# Reading a minibinder's interface with an IclR-type domain

A leucine in a loop marks this site on the target, an HTH iclR-type domain-containing protein from Pasteurellaceae. Around it lie the loop's mostly polar residues, a strand leading into another loop, and the face of a helix.

The target sequence, which may be one domain of the protein: MSREKLNTTQRALRILKALKGRSLTGLTNKELCEAIGETPVNVTRAIAFLEAEGFVQRLNTGAYGLSYQILQIAVSHETEMQKASERLAQVRARVQAGAF

The starting minibinder, 81 residues long: SSSEEDFQRFHALAIRFQENEGDPAAQERIKQAVIRQVKRILVNHPSFKLSPGDRKALEKLVGATPEEIERAVEEAERERQ

Nothing here is measured in a lab: the structures are predicted, and each effect is judged from the computed interface. Each step makes a substitution in the parent sequence, meaning the best design so far, and is compared with that parent.

## The first helix and the binder's loop

Step 1. I15->Q leaves the design a far stronger predicted binder. With isoleucine at this position in its first helix, the starting design cannot be placed reliably on the target, so there are no earlier contacts to compare. The new glutamine rests against the target's loop residue N60 and hydrogen-bonds to it. An amide can both donate and accept hydrogen bonds, which probably suits an asparagine neighbor better than bare hydrocarbon does. Q15 is carried forward.

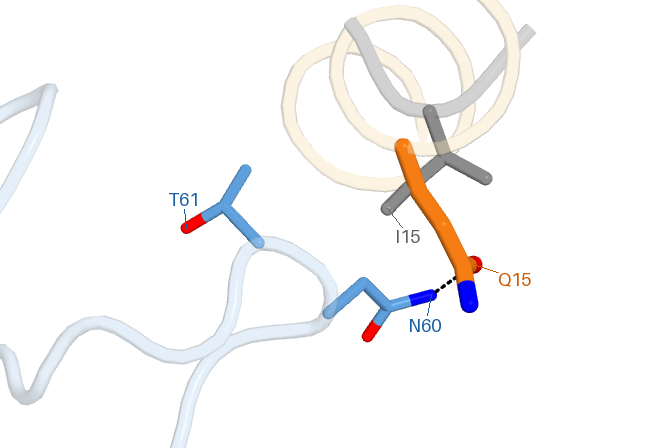
The I15->Q substitution near target N60 and T61, with the old side chain in gray, the new one in orange and target residues in blue. Dashes in these pictures mark polar contacts in a single prediction; the text counts only contacts that most of the models share.

Step 2. When S47->G is modeled, the complex is stabilized. In the binder's loop, serine lies against E78 of the target helix, whereas glycine makes a backbone hydrogen bond to target T79. The binder's neighboring F48 also gains contact with target V75. Glycine can take backbone angles that other residues find costly, and this may let the loop settle against the helix. G47 joins the parent sequence.

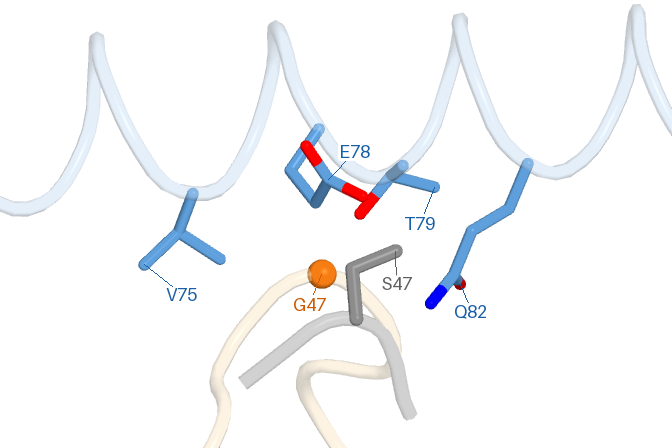
S47->G beside target V75, E78, T79 and Q82.

Step 3. The H11->L variant's predicted binding falls far below the parent's. The histidine, in the first helix, touches target L59, N60 and Y68, and hydrogen-bonds to Y68 and the backbone of target L24. With leucine, no dependable bound arrangement emerges. Leucine is similar in size but has no polar side-chain atoms, which suggests that filling this space is not enough. H11 stays.

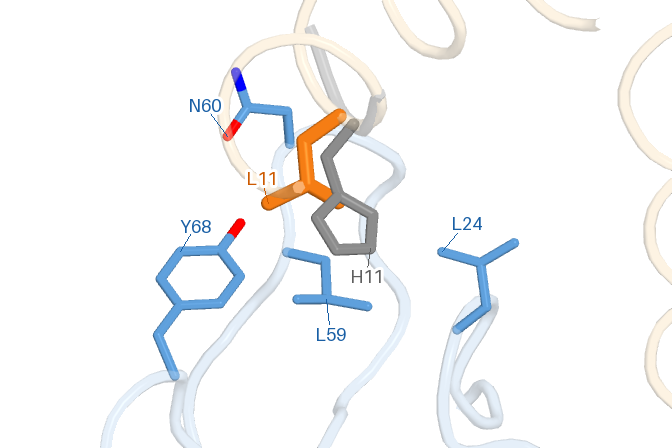
H11->L, laid onto the parent's pose, among target L24, L59, N60 and Y68.

Step 4. F48->K makes for a much weaker binder in the prediction. From the binder's loop, phenylalanine reaches both L24 and V75 of the target. Lysine trades these nonpolar contacts for a hydrogen bond to target S23, and the bond from binder G47 to target T79 disappears too. A charged group seems a poor replacement for a ring between hydrophobic side chains, even when it finds a polar partner. F48 is kept.

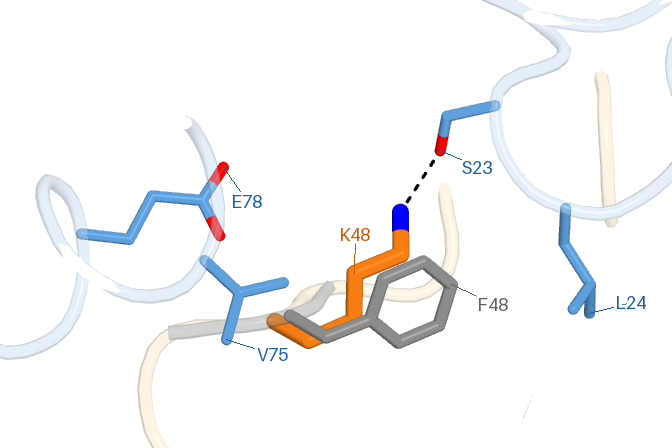
F48->K with target S23, L24, V75 and E78.

## Along the target's loops and back to its helix

Step 5. Modeling G53->A leaves the stability of the complex about unchanged. This glycine, in the binder's third helix, only grazes target G21 and R22. Alanine makes fuller contact with R22, and binder L50 now meets target L24. There appears to be room for a methyl group, but added contact need not bring an advantage. The parent keeps G53.

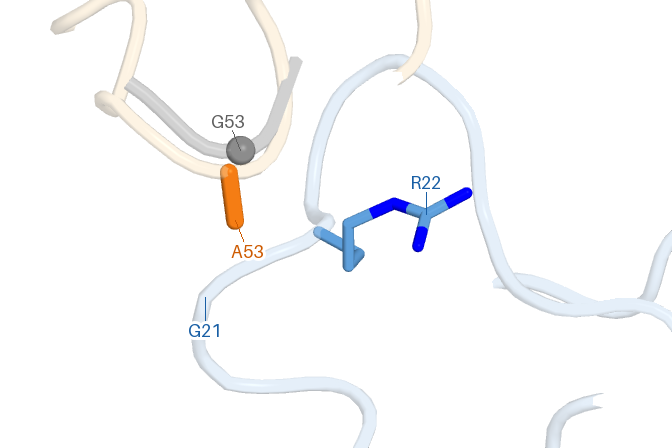
G53->A next to target G21 and R22.

Step 6. The A12->N variant's computed binding parallels the parent's. Alanine in the first helix scarcely reaches target N60. Asparagine hydrogen-bonds to it, but binder Q15 loses its own bond to the same residue. One interaction has apparently replaced another, which is a reason to check the neighbors whenever a new hydrogen bond appears. A12 remains.

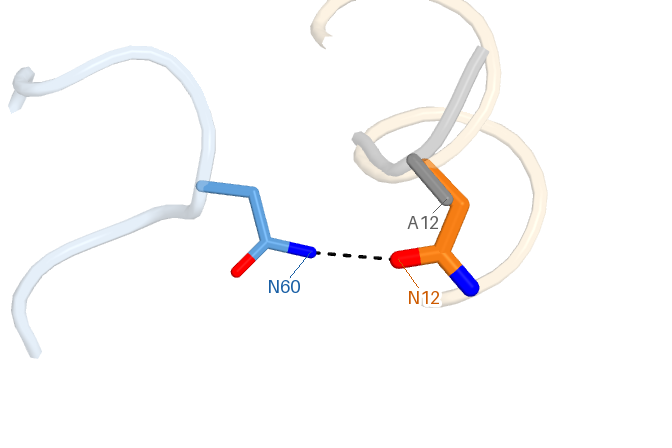
A12->N beside target N60.

Step 7. A57->L leaves a binder that is expected to be far weaker. In the third helix, alanine sits against target R22 and T25, while the leucine variant has no well-defined position on the target. The likely reading is that the helix approaches the target loop closely here, so a gap that fits a methyl group cannot take a branched chain. The substitution is dropped.

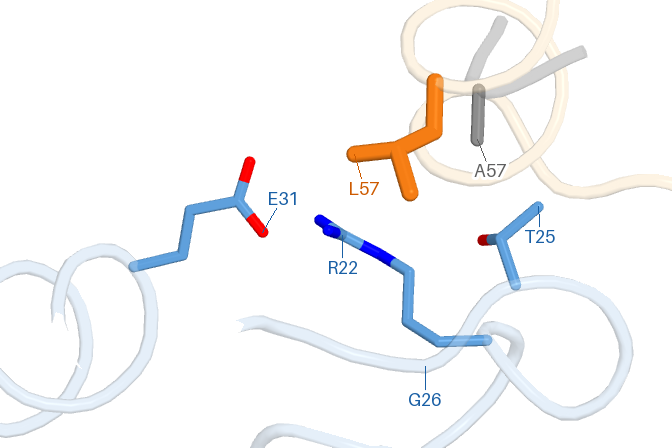
A57->L with target R22, T25, G26 and E31.

Step 8. When G47->L is modeled, the complex is strongly destabilized. Leucine leans on target E78, as serine did at this loop position. The backbone hydrogen bond to target T79 is lost, along with the contact between binder F48 and target V75. A new backbone hydrogen bond from binder Q8 to target Y68 does not compensate. Since serine and leucine both trail glycine, a side chain here may itself hinder the loop's fit. G47 stays.

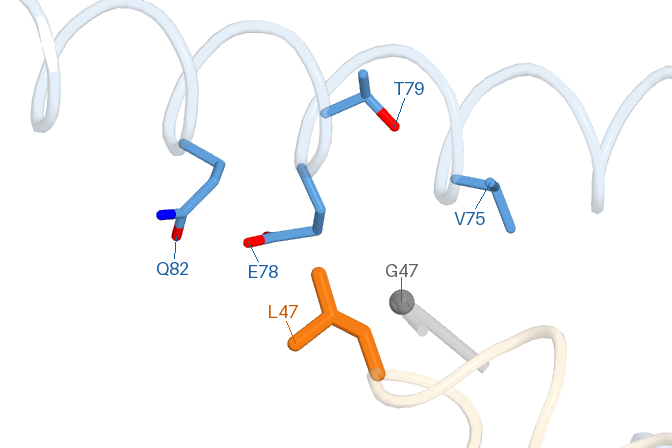
G47->L facing target V75, E78, T79 and Q82.

Step 9. In predicted binding, the A57->S variant underperforms the parent by a wide margin. Serine keeps alanine's contact with target T25 and now hydrogen-bonds to target R22, so the contacts do not explain the loss. Perhaps a hydroxyl is costly to strip of water in so close a space. Taken with leucine, this points to a need for something both small and nonpolar, and A57 is retained.

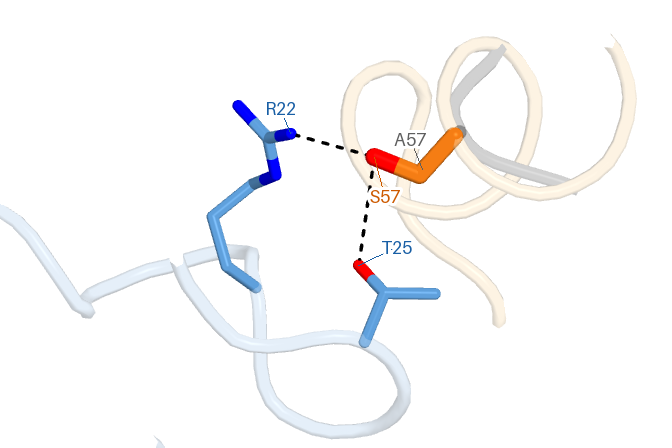
A57->S beside target R22 and T25.

Step 10. H11->Q leaves an equally good predicted binder. Glutamine preserves the hydrogen bond to the target's L24 backbone and still lies against L59 and N60, although histidine's contacts with target Y68 are gone. The ring therefore seems dispensable when another polar group takes its place. With no clear gain, the parent sequence is unchanged.

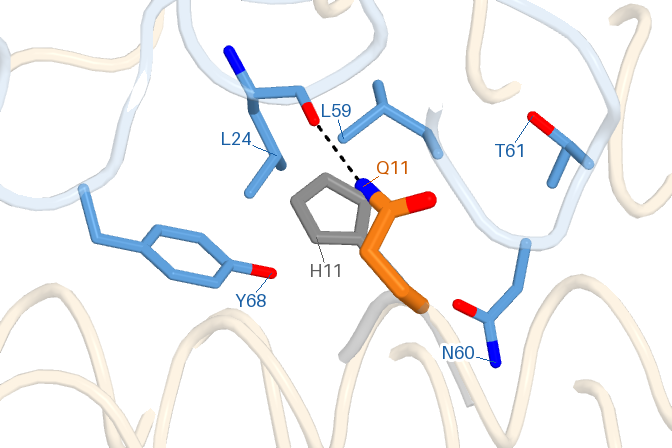
H11->Q among target L24, L59, N60, T61 and Y68.

Step 11. With G53->Y, the modeled complex is greatly destabilized. Where glycine lightly brushes target G21 and R22, tyrosine leaves the binder without a trustworthy placement. Alanine is tolerated at this position, so bulk is the probable difficulty: a large ring may hold the third helix away from the target loop. G53 is kept.

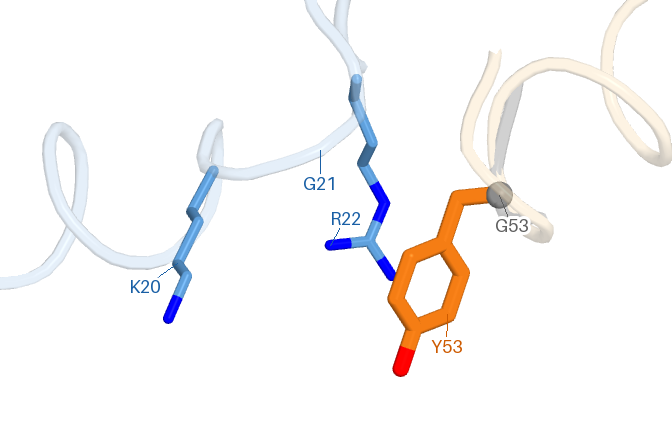
G53->Y near target K20, G21 and R22.

## The first helix beside target L59, N60 and T61

Step 12. The H11->I variant's predicted binding underperforms the parent's. Isoleucine still touches target L59 and N60, but lacks histidine's hydrogen bonds and its contact with target Y68. Elsewhere, binder Q15 loses its bond to N60, and binder L61 parts from target T61. As with leucine, a purely nonpolar side chain seems ill matched to this partly polar surface. The parent retains H11.

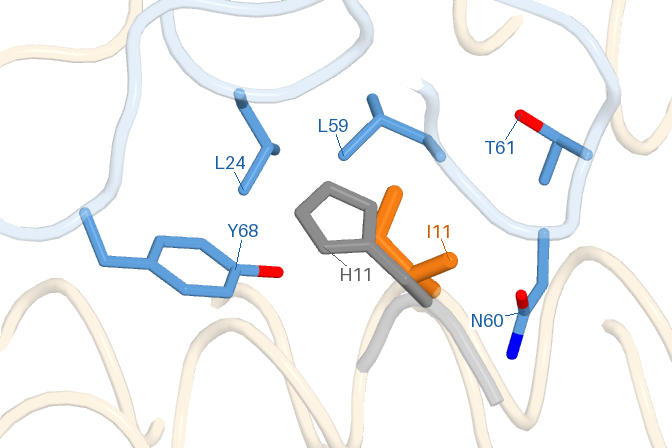
H11->I with target L24, L59, N60, T61 and Y68.

Step 13. A12->R leaves the binder about as good as before, by computation. Despite its length and charge, arginine makes only the same glancing contact with target N60 that alanine does. Alanine, asparagine and arginine all fare alike, which suggests that position 12 lies at the rim, where a side chain can turn toward solvent. The substitution is not carried forward.

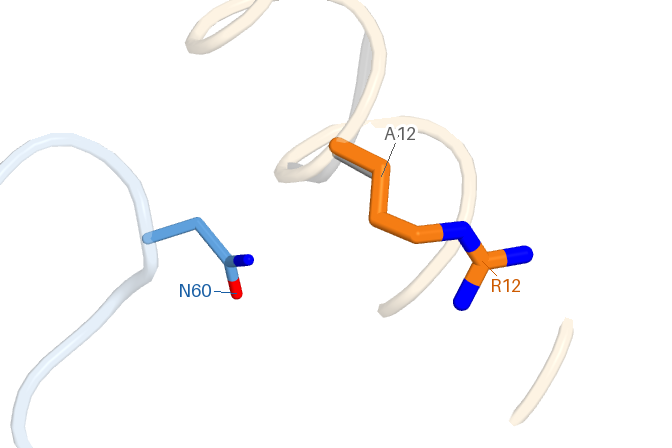
A12->R near target N60.

Step 14. When Q18->F is modeled, the complex is destabilized. Glutamine, late in the first helix, rests on target T61. Phenylalanine finds no lasting contact with the target, and binder L61 loses touch with T61 as well. A flexible polar side chain may simply fit this threonine better than a rigid ring, whose hydrophobic surface offers little without a partner. Q18 stays.

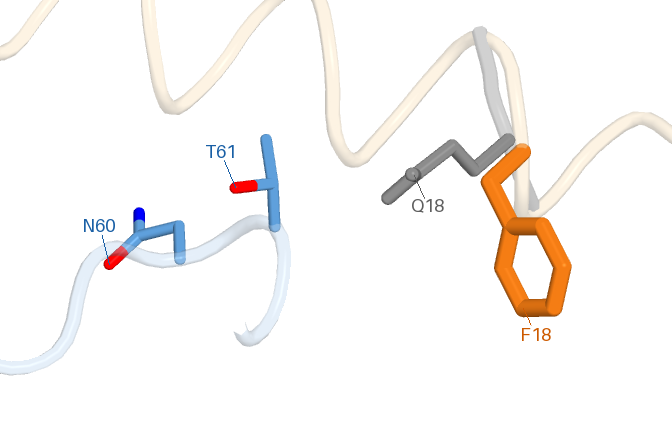
Q18->F beside target N60 and T61.

Step 15. The H11->F variant trails the parent by far in predicted binding. Histidine's contacts with target L24, L59, N60 and Y68 give way to a complex too uncertain to interpret. Phenylalanine is aromatic too, but it is larger and has no ring nitrogens. Alongside the leucine, isoleucine and glutamine results, this implies that polarity matters more here than aromatic character. The substitution is set aside.

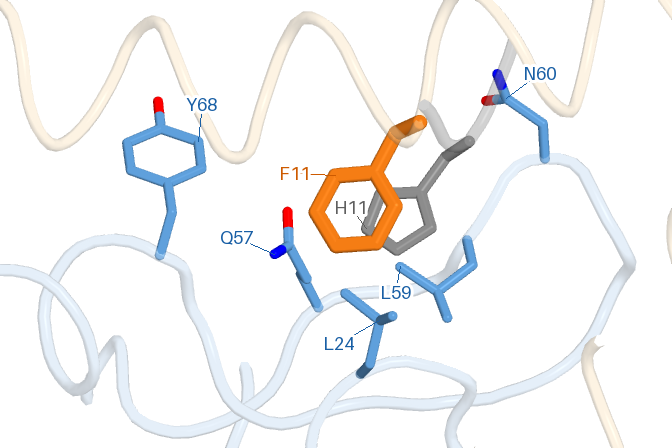
H11->F among target L24, Q57, L59, N60 and Y68.

## From the binder's loop to its amino-terminal helix

Step 16. H45->L gives a binder of about equal predicted strength. Histidine in the binder's loop only skims target V75, and leucine sits more firmly against it. However, binder F7 loses contact with target L71, and binder G47 loses its hydrogen bond to target T79. The local hydrophobic gain may be offset by these losses. H45 remains.

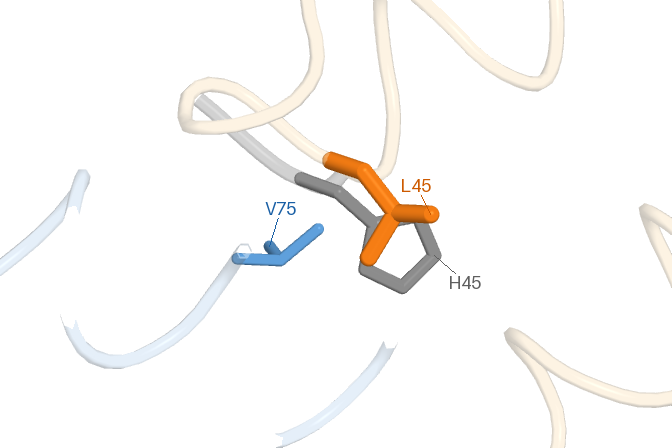
H45->L next to target V75.

Step 17. When S51->A is modeled, the complex is essentially unaffected. This loop serine hydrogen-bonds to the backbone of target G21. Alanine, lacking the hydroxyl, simply rests against G21, while the backbone of binder D54 forms a new hydrogen bond to that glycine's backbone. The exchange could explain why the hydroxyl is not missed. The parent keeps S51.

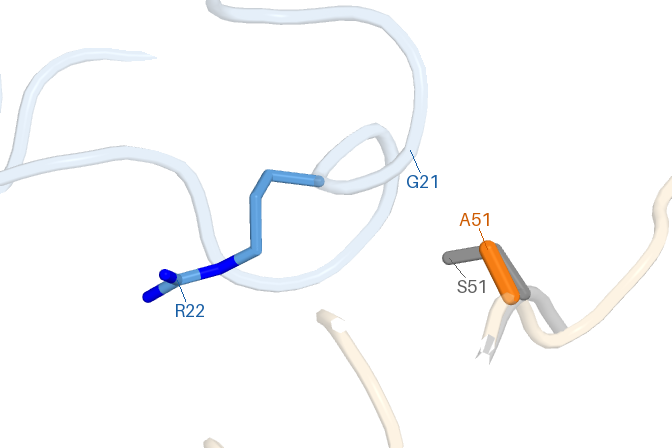
S51->A beside target G21 and R22.

Step 18. The S3->L variant's predicted binding outperforms the parent's. Near the start of the first helix, serine hardly reaches target Q72, whereas leucine nestles against L71, Q72 and V75 of the target helix. Binder H11 no longer presses on target Y68, nor binder F48 on target L24, but covering this largely nonpolar patch appears to be worth more. L3 enters the parent sequence.

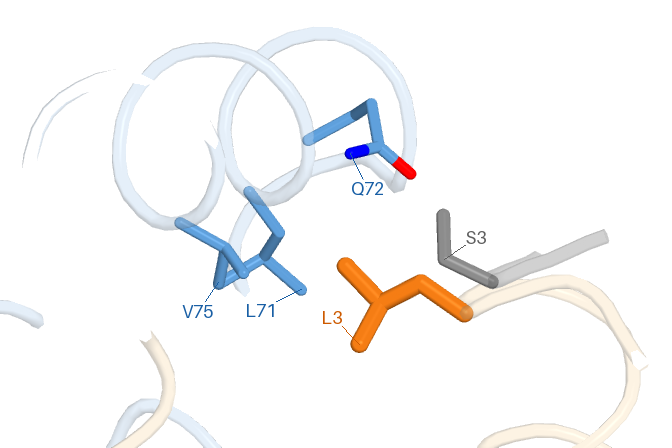
S3->L with target L71, Q72 and V75.

Step 19. H11->N leaves the design an equally good binder in the prediction. Asparagine keeps histidine's contacts with target L59 and N60, but not its hydrogen bond to the backbone of target L24. That bond therefore seems optional, at least with L3 present. What the tolerated residues at position 11 share is a polar side chain. H11 is retained.

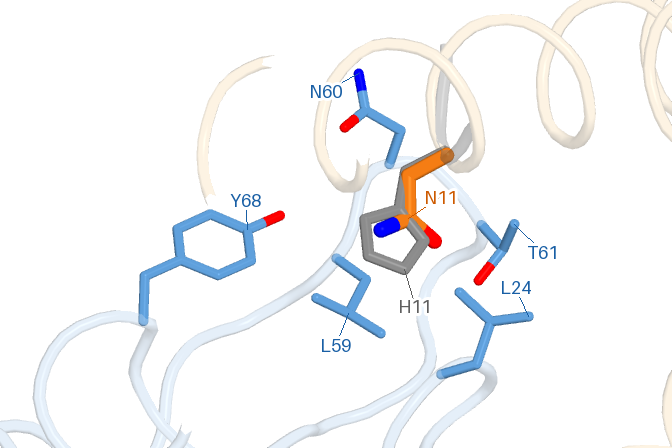
H11->N among target L24, L59, N60, T61 and Y68.

## The interface as a whole

The best design overall carries S3->L/I15->Q/S47->G and is predicted to bind far better than the starting design, with a confidently modeled interface.

Its sequence: SSLEEDFQRFHALAQRFQENEGDPAAQERIKQAVIRQVKRILVNHPGFKLSPGDRKALEKLVGATPEEIERAVEEAERERQ

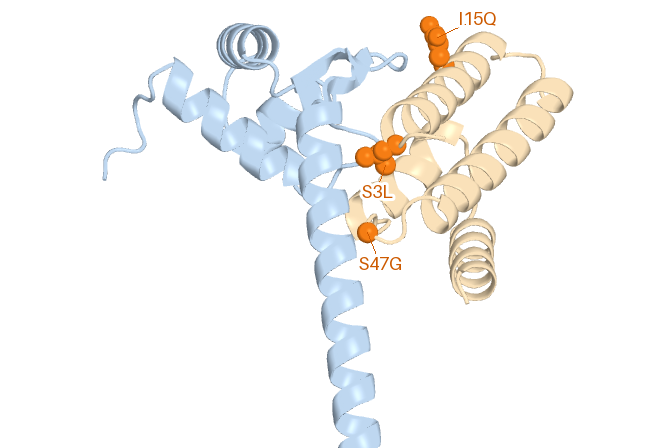
The whole final complex, with the target in pale blue, the binder in pale orange and the side chains that differ from the start as orange spheres.

Along the target's helix, the predictions favor hydrophobic cover: binder L3 over target L71, Q72 and V75, and binder F48 on V75. They also favor glycine at binder position 47, whose backbone bonds to target T79. Facing target L59, N60 and T61, they favor polar side chains on the binder: histidine, glutamine or asparagine at 11, and glutamine at 15 and 18. Where the third helix meets the target loop from G21 to T25, they favor small residues, with alanine at 57 and glycine or alanine at 53.

Other contacts appear in the model but are untested by substitution. Binder D54 hydrogen-bonds to the target backbone from S23 to T25, binder F7 and F10 cover target L24, binder E4, F7 and Q8 meet target Y68, and the backbone of binder P46 bonds to target Q82.

Binder positions 12, 45 and 51 accept the substitutions tried without clear benefit. The predictions disfavor nonpolar side chains at 11, isoleucine at 15, phenylalanine at 18, serine or leucine at 47 or 57, lysine at 48, and a bulky tyrosine at 53.